# Side-chain swaps in a minibinder for ribosomal protein uL11

The starting design is an 80-residue minibinder modelled with its second and third helices against large ribosomal subunit protein uL11 from Nanoarchaeum equitans. All structures and binding outcomes here are predictions, with no measurements behind them.

Target sequence: MGEIAIRLLVTGGKATPGPPIGPALSPFKINPGKVVAEINKLTKEYEGLPVPVEIIINPETKEYKIIVGLPPTSALLMKAAGVTRGPQRTVHEWVGNVSMKDVVEIAKKKIDSMPTSSLKAAVKSVLGTARATGIKVENKDPKEVTKEVDEGKWDHIINE

Starting binder: PVKERPTERDKRVLKEIRDRFEEDSVSWYNVLGILEAIENPPYLDRHLEDYIDNVKEQIEEEEGEDRELLEEVLEFLRRL

Predicted structure:
């Protein structure tokens, strides 16, 4: 039988060796302290954020690898804006602001998980999420900034 | 099931041992996991042998003071 995939959502930098990680690894005789130490090292830049993690185990050799995904785009935006509220019933109210540099950095991280290979398209997708999350961009409605991207006004950052 | 539940003194000693390891090291997490399990008696009863095996494995990777500290942890677990 081939490799086993264990998929988890951890809080970045704060995984613990107890459940669910410990019991998930117990059948394979893998020391959860080793796995948690590696997960927390790999997710340190996302401390406090929900991070998808996949543990790929070869049950015959007990070898494993850890694949770290990215937090949701809304979580990355909230972290960049310094806000802690989720994208809830108050979508019609603005709760934070980020720069276009922040948006482009998030887009660069997320582009491999998006249906497009164009960074400009990825940037517009992040702007859409910012609007849905209640986060302004450059102190404006992200809808306005999306029009500016279409007009080429941000190409100097996007094409860097 | 364990023979005797860890006492408050046992927990204090384990916390002191954990804190002697480098934070976020494997050994630090092994002891952290034990401390968490102690607060959940049915979970500890079901998984005690896993904790013993994990500490035994880690002892083989440590030397000096860290190894001695893990041997103290192992002795504690075996009394349960």

On binder helix 2, V26 rests against target G33 and K34, while Y29 lies over target P17, G33, V36 and A37 and hydrogen-bonds to target N40. On helix 3, Y43 covers target P19 and P23, and H47 also meets that P23. The binder's polar contacts follow: D50 with target S26, N54 with target N31, and E57 and E61 with target K34.

Each variant is built on the baseline, the best design so far, and compared with it. Residues belong to the binder unless marked as the target's.

1. D50 on helix 3 hydrogen-bonds to target S26. Can D50->N be made without losing binding? No, predicted binding drops, and the swap is left out. The variant has no reliable placement on the target. Asparagine is close to aspartate in shape, which suggests that the negative charge matters.

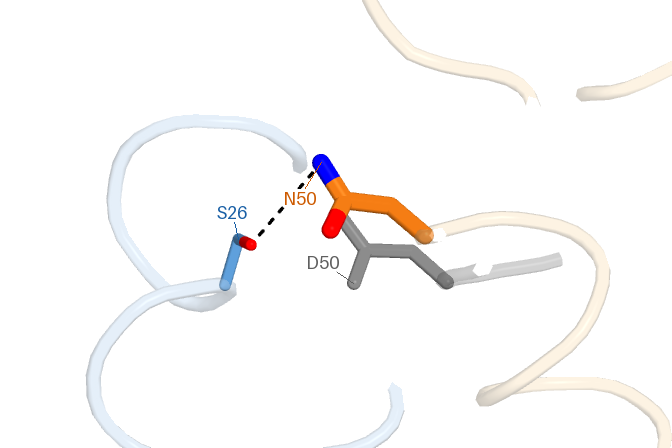
D50->N beside target S26, with the old side chain gray, the new one orange and the target residue blue. These views use one predicted model apiece and draw its polar contacts as dashes; the text follows the consensus of the predictions, so the two can differ.

2. E61 on helix 3 forms a salt bridge with target K34. How should E61->A rank against the baseline? Level in predicted binding, so E61 stays. Alanine makes no lasting contact, while L32 gains contact with target P17 and E57 hydrogen-bonds to target N31. The bridge may be dispensable because E57 pairs with the same lysine.

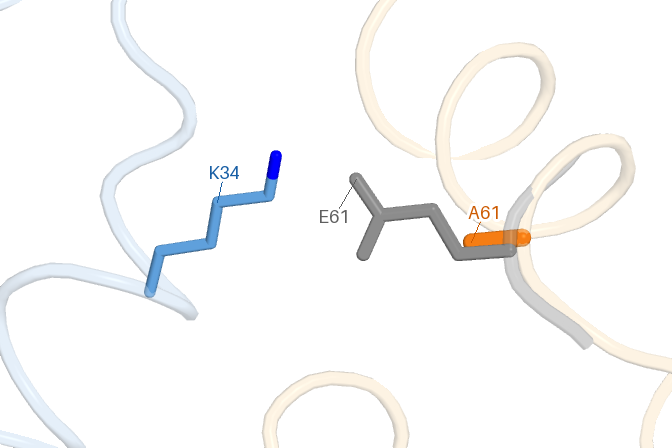
E61->A, shown with target K34.

3. What does E61->Q, at the same partner of target K34, mean for binding? Essentially no predicted change, and the baseline stands. Glutamine does not hold on to the target, though E36 gains a hydrogen bond to target T16. Both neutral replacements suggest that this charge adds little.

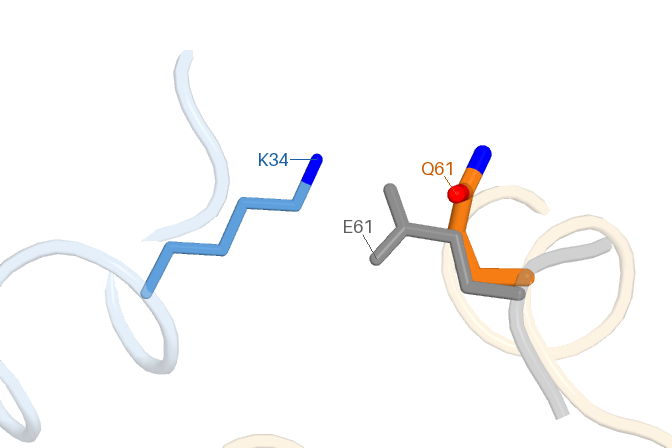
E61->Q, shown with target K34.

4. D24 sits in a loop and only grazes target A37. Is D24->F safe for binding? No, predicted binding falls sharply, so D24 remains. No dependable bound arrangement emerges, leaving the cause unclear. A bulky ring may disturb a loop suited to a small, charged residue.

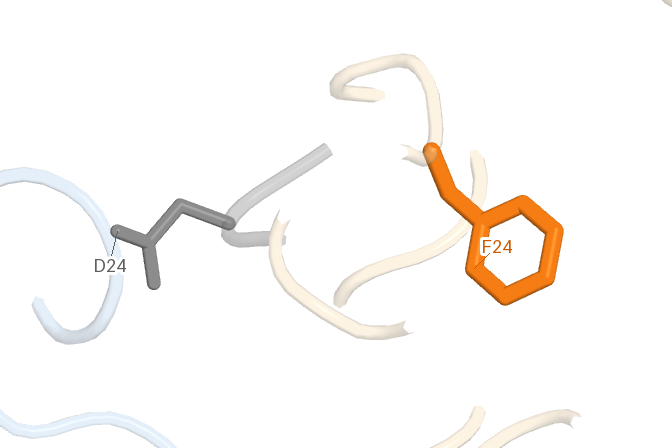
D24->F, with the old binder laid onto the new pose and no target residue near enough to draw.

5. L32 on helix 2 brushes target P17; on helix 3, H47 meets target P23 and K56 has no stable target contact. Where does L32->M + H47->Y + K56->E rank? Above the baseline in predicted binding, and all three swaps carry forward. M32 lies against target T16, Y47 spans target P23 and S26, and E56 has no target partner. Y29 loses its contact with target P17. Tyrosine's larger ring plausibly covers more of the target helix, but this variant cannot assign credit to any one swap.

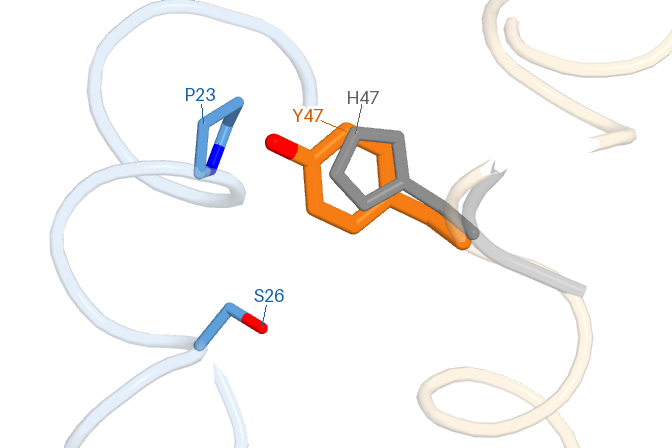
H47->Y, shown with target P23 and S26.

6. E57 on helix 3 forms a salt bridge with target K34. What is the consequence of E57->Y? Greatly reduced predicted binding, so E57 is kept. The binder's position becomes uncertain. Lost charge pairing, added bulk or both could be responsible.

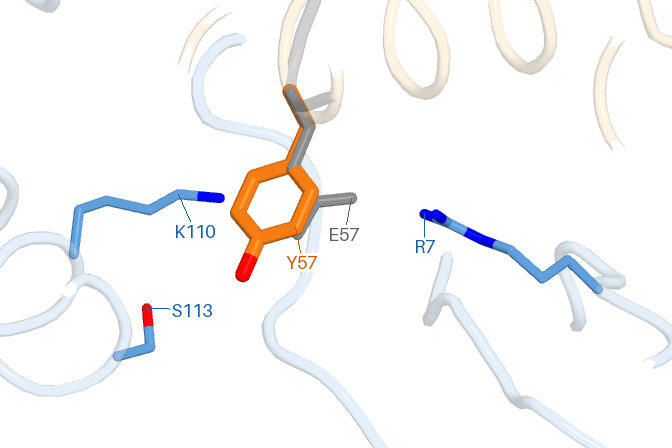
E57->Y, with the old binder laid onto the new pose and target R7, K110 and S113 drawn.

7. Y43 on helix 3 covers target P19 and P23. Can Y43->W be made without a cost? No, binding is expected to drop steeply, and Y43 stays. There is no trustworthy model of the complex. Aromatic rings generally suit prolines, but tryptophan may be too large or differently shaped for this spot.

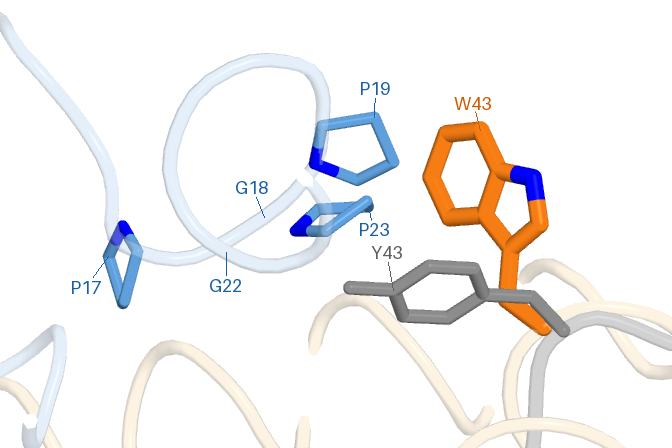
Y43->W among target P17, G18, P19, G22 and P23.

8. N54 on helix 3 rests against target N31. How does N54->S compare with the baseline? About level in the prediction, and it is not adopted. Serine still touches target N31. Y29 regains target P17 and E36 hydrogen-bonds to target T16, while M32 loses that threonine. A smaller polar side chain seems sufficient.

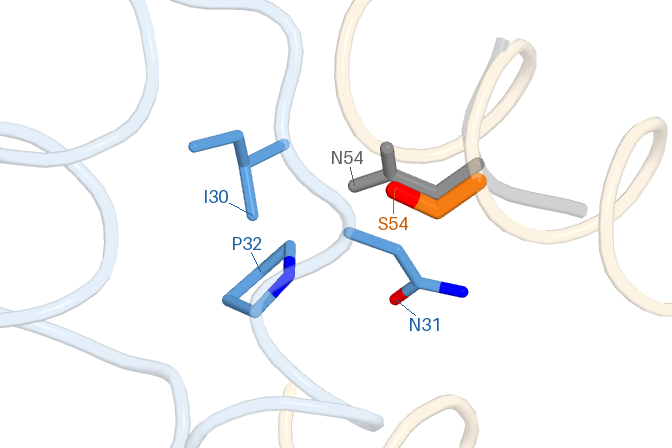
N54->S beside target I30, N31 and P32.

9. F21 lies in a loop with no consistent target contact. What does F21->L do to binding? It slightly enhances predicted binding, and the variant becomes the baseline. Leucine has no target partner either, but N54 recovers a backbone hydrogen bond with target N31. Any benefit is probably indirect, perhaps through how the binder's helices settle.

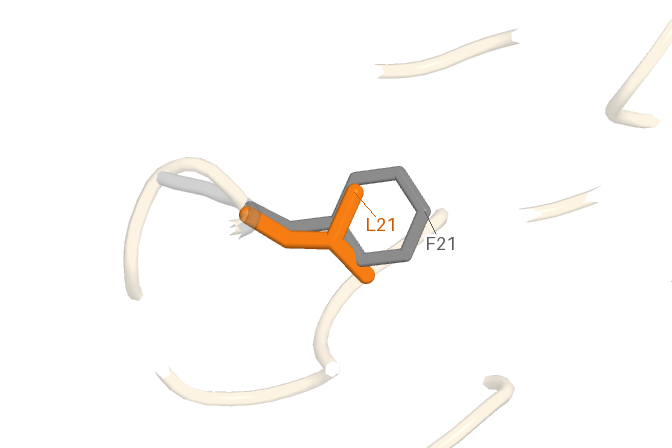
F21->L, with no target residue near enough to draw.

10. E4, another loop residue, does not regularly meet the target. Can E4->R be made without losing binding? Yes, predicted binding holds steady, though the baseline keeps E4. Arginine finds no target partner, which probably explains why reversing the charge matters so little.

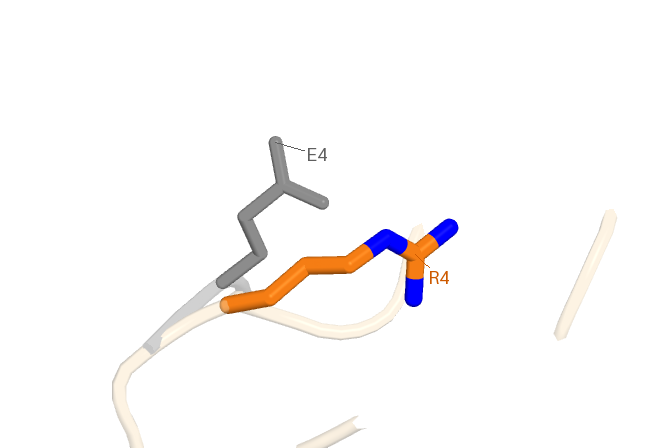
E4->R, with no target residue close enough to show.

11. Y47 lies across target P23 and S26. Where should Y47->N rank? Far below the baseline in predicted binding, so the swap is dropped. The variant cannot be placed with confidence. A short amide probably cannot replace the broad surface that a ring offers to proline.

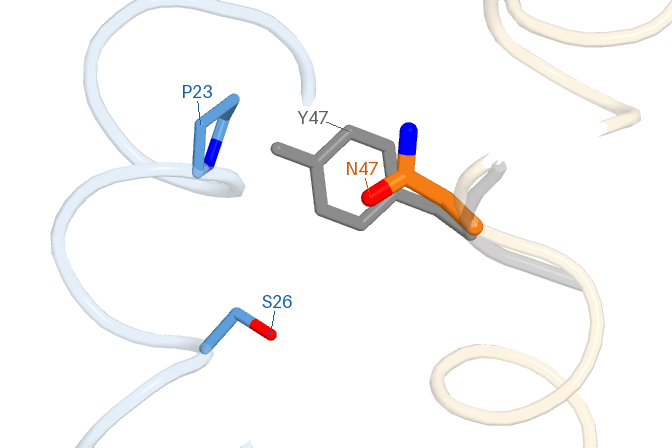
Y47->N beside target P23 and S26.

12. What follows from Y47->H, which puts the starting residue back in place of the tyrosine on target P23 and S26? Much weaker predicted binding, and Y47 is retained. Histidine makes no persistent target contact here. Y29 trades target G33 for target P17, E36 hydrogen-bonds to the backbone of target G18, and N54 loses its backbone bond with target N31. This isolated reversal supports a role for tyrosine in the earlier triple swap, probably through its greater reach.

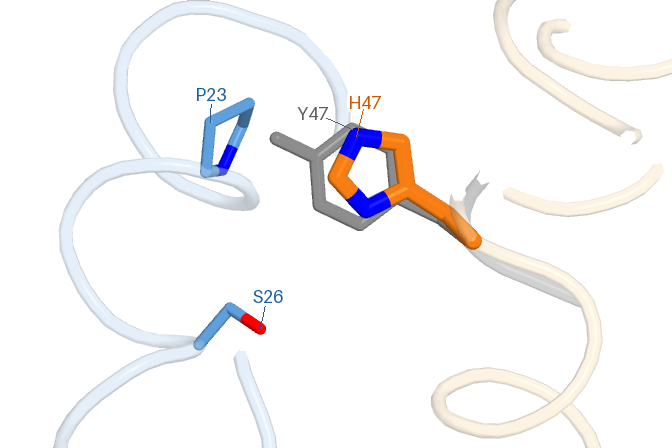
Y47->H beside target P23 and S26.

13. Y51 on helix 3 has no stable contact with the target. Is Y51->L safe for binding? Yes, binding is predicted to improve, and this becomes the baseline. Leucine does not engage the target either, but E36 gains hydrogen bonds to target T16 and the backbone of target G18. The smaller side chain may help the helices seat themselves. Each bond has also appeared without an improvement, so the contacts do not fully explain the gain.

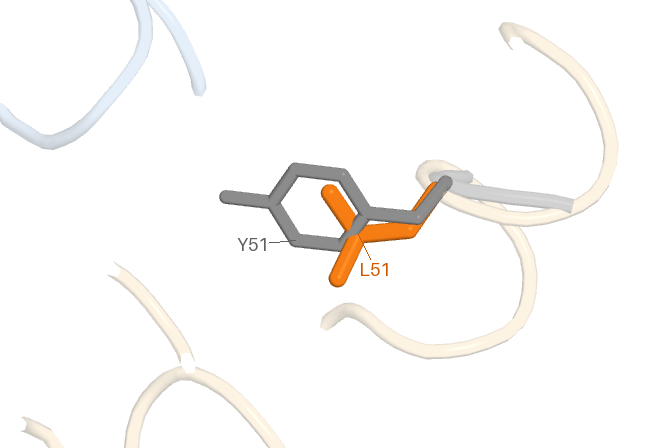
Y51->L, with no target residue near enough to draw.

14. N54 now both touches target N31 and shares a backbone hydrogen bond with it. How does N54->S rank on this baseline? Level again in predicted binding, so N54 stays. Serine keeps the touch but loses the bond, while D50 gains a salt bridge with target K29. The bond is either minor or offset by the new pairing, it seems.

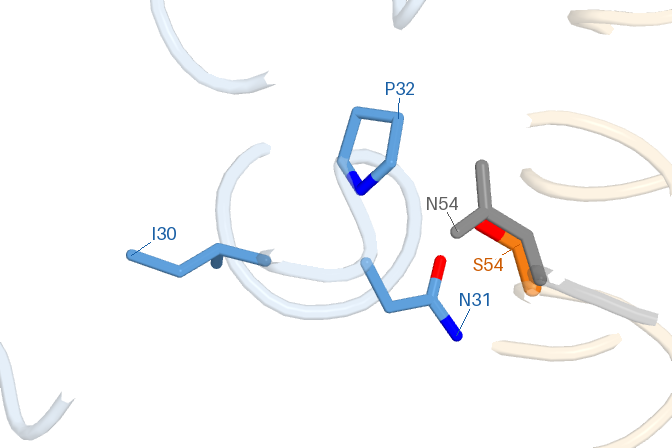
N54->S, shown with target I30, N31 and P32.

15. N30 on helix 2 hydrogen-bonds to target N31. What does N30->S mean for binding? Little predicted change, and the baseline stands. Serine loses the contact, Y29 leaves target G33, and N54 loses its backbone bond with target N31. Meanwhile Y43 reaches target G18, and salt bridges link D50 to target K29 and E61 to target K34. The gains and losses may cancel.

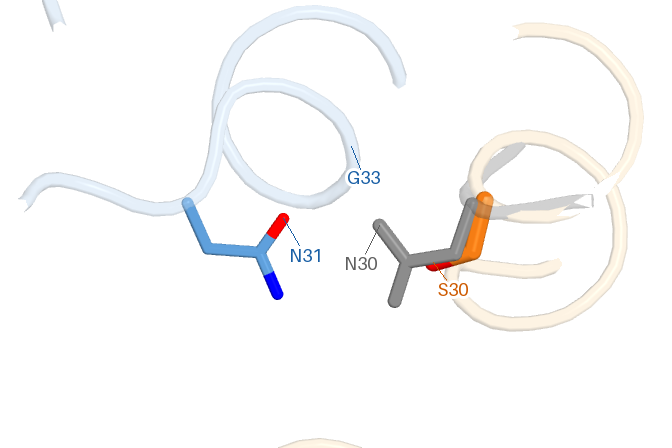
N30->S beside target N31 and G33.

16. Q58 on helix 3 only skims target N31 and K34. Can Q58->E be made without a penalty? Yes, binding is expected to stay about the same, and the swap is not carried forward. Glutamate hydrogen-bonds to target N31 and, along with E61, forms a salt bridge to target K34. However, N30 and N54 lose their hydrogen bonds with target N31, so the new contacts may simply replace old ones.

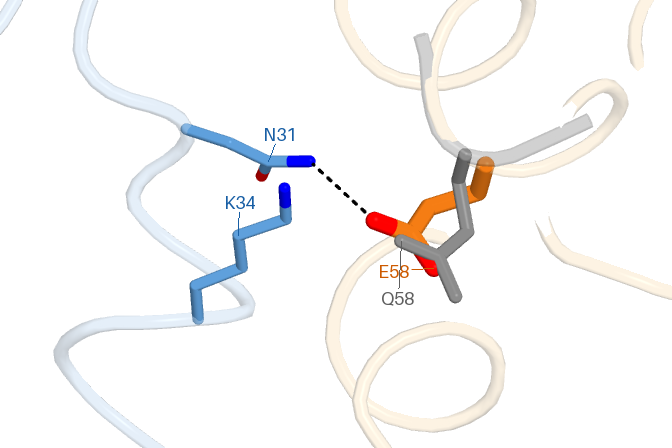
Q58->E beside target N31 and K34.

17. M32 on helix 2 has no lasting target contact in this baseline. How should M32->I rank? Lower in predicted binding, so M32 remains. Isoleucine lies against target T16 and P17, Y29 adds packing against target N40, and D50 and E61 pair with target K29 and K34 respectively. N30 loses its bond to target N31. These mostly added contacts do not explain the decline; isoleucine's branching near the backbone may suit the helix less well.

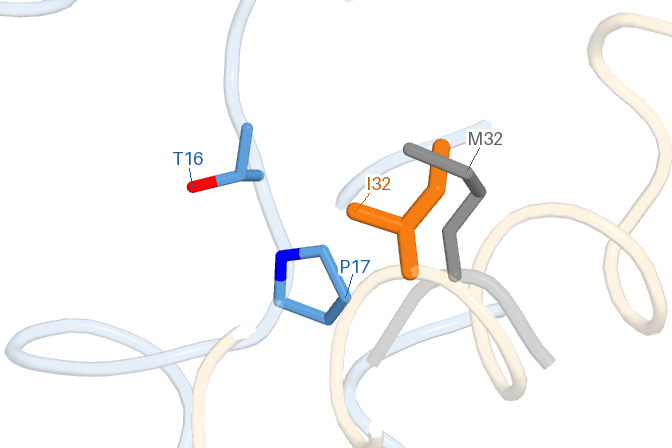
M32->I beside target T16 and P17.

The best design overall is variant 13, carrying F21->L + L32->M + H47->Y + Y51->L + K56->E. Its predicted binding is far better than that of the start, and its interface is modelled with moderate confidence.

Final binder: PVKERPTERDKRVLKEIRDRLEEDSVSWYNVMGILEAIENPPYLDRYLEDLIDNVEEQIEEEEGEDRELLEEVLEFLRRL

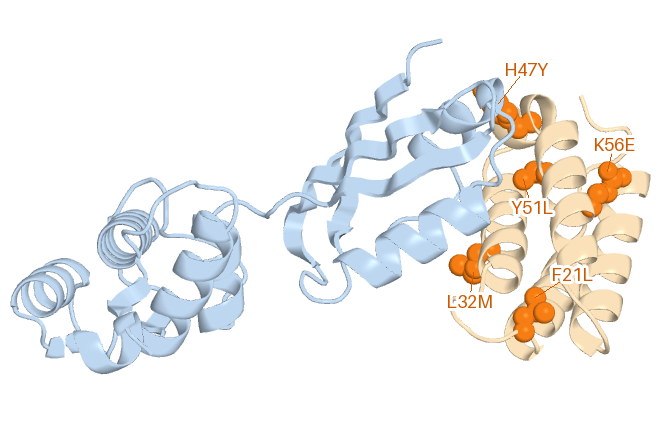
The final complex, with the target pale blue, the binder pale orange and side chains that differ from the start as orange spheres.

For this target, the predictions favor tyrosines over the proline-rich patch: Y43 on target P19 and P23, and Y47 on target P23 and S26. They also favor acidic side chains at D50, facing target S26, and E57, facing target K34. On helix 2, V26 and Y29 cover the target helix around its G33, and E36 bonds to the target loop at its T16 and G18, although none of these three binder residues is tested by a swap. Away from direct contact, leucine is preferred to the original aromatic residue at position 51 and, slightly, at 21.

Binder positions 4, 30, 54, 58 and 61 tolerate the swaps tried, and extra contacts alone do not ensure better predicted binding. The predictions argue against asparagine or histidine at 47, tryptophan at 43, asparagine at 50, isoleucine at 32, and aromatic rings in place of the acids at 24 and 57.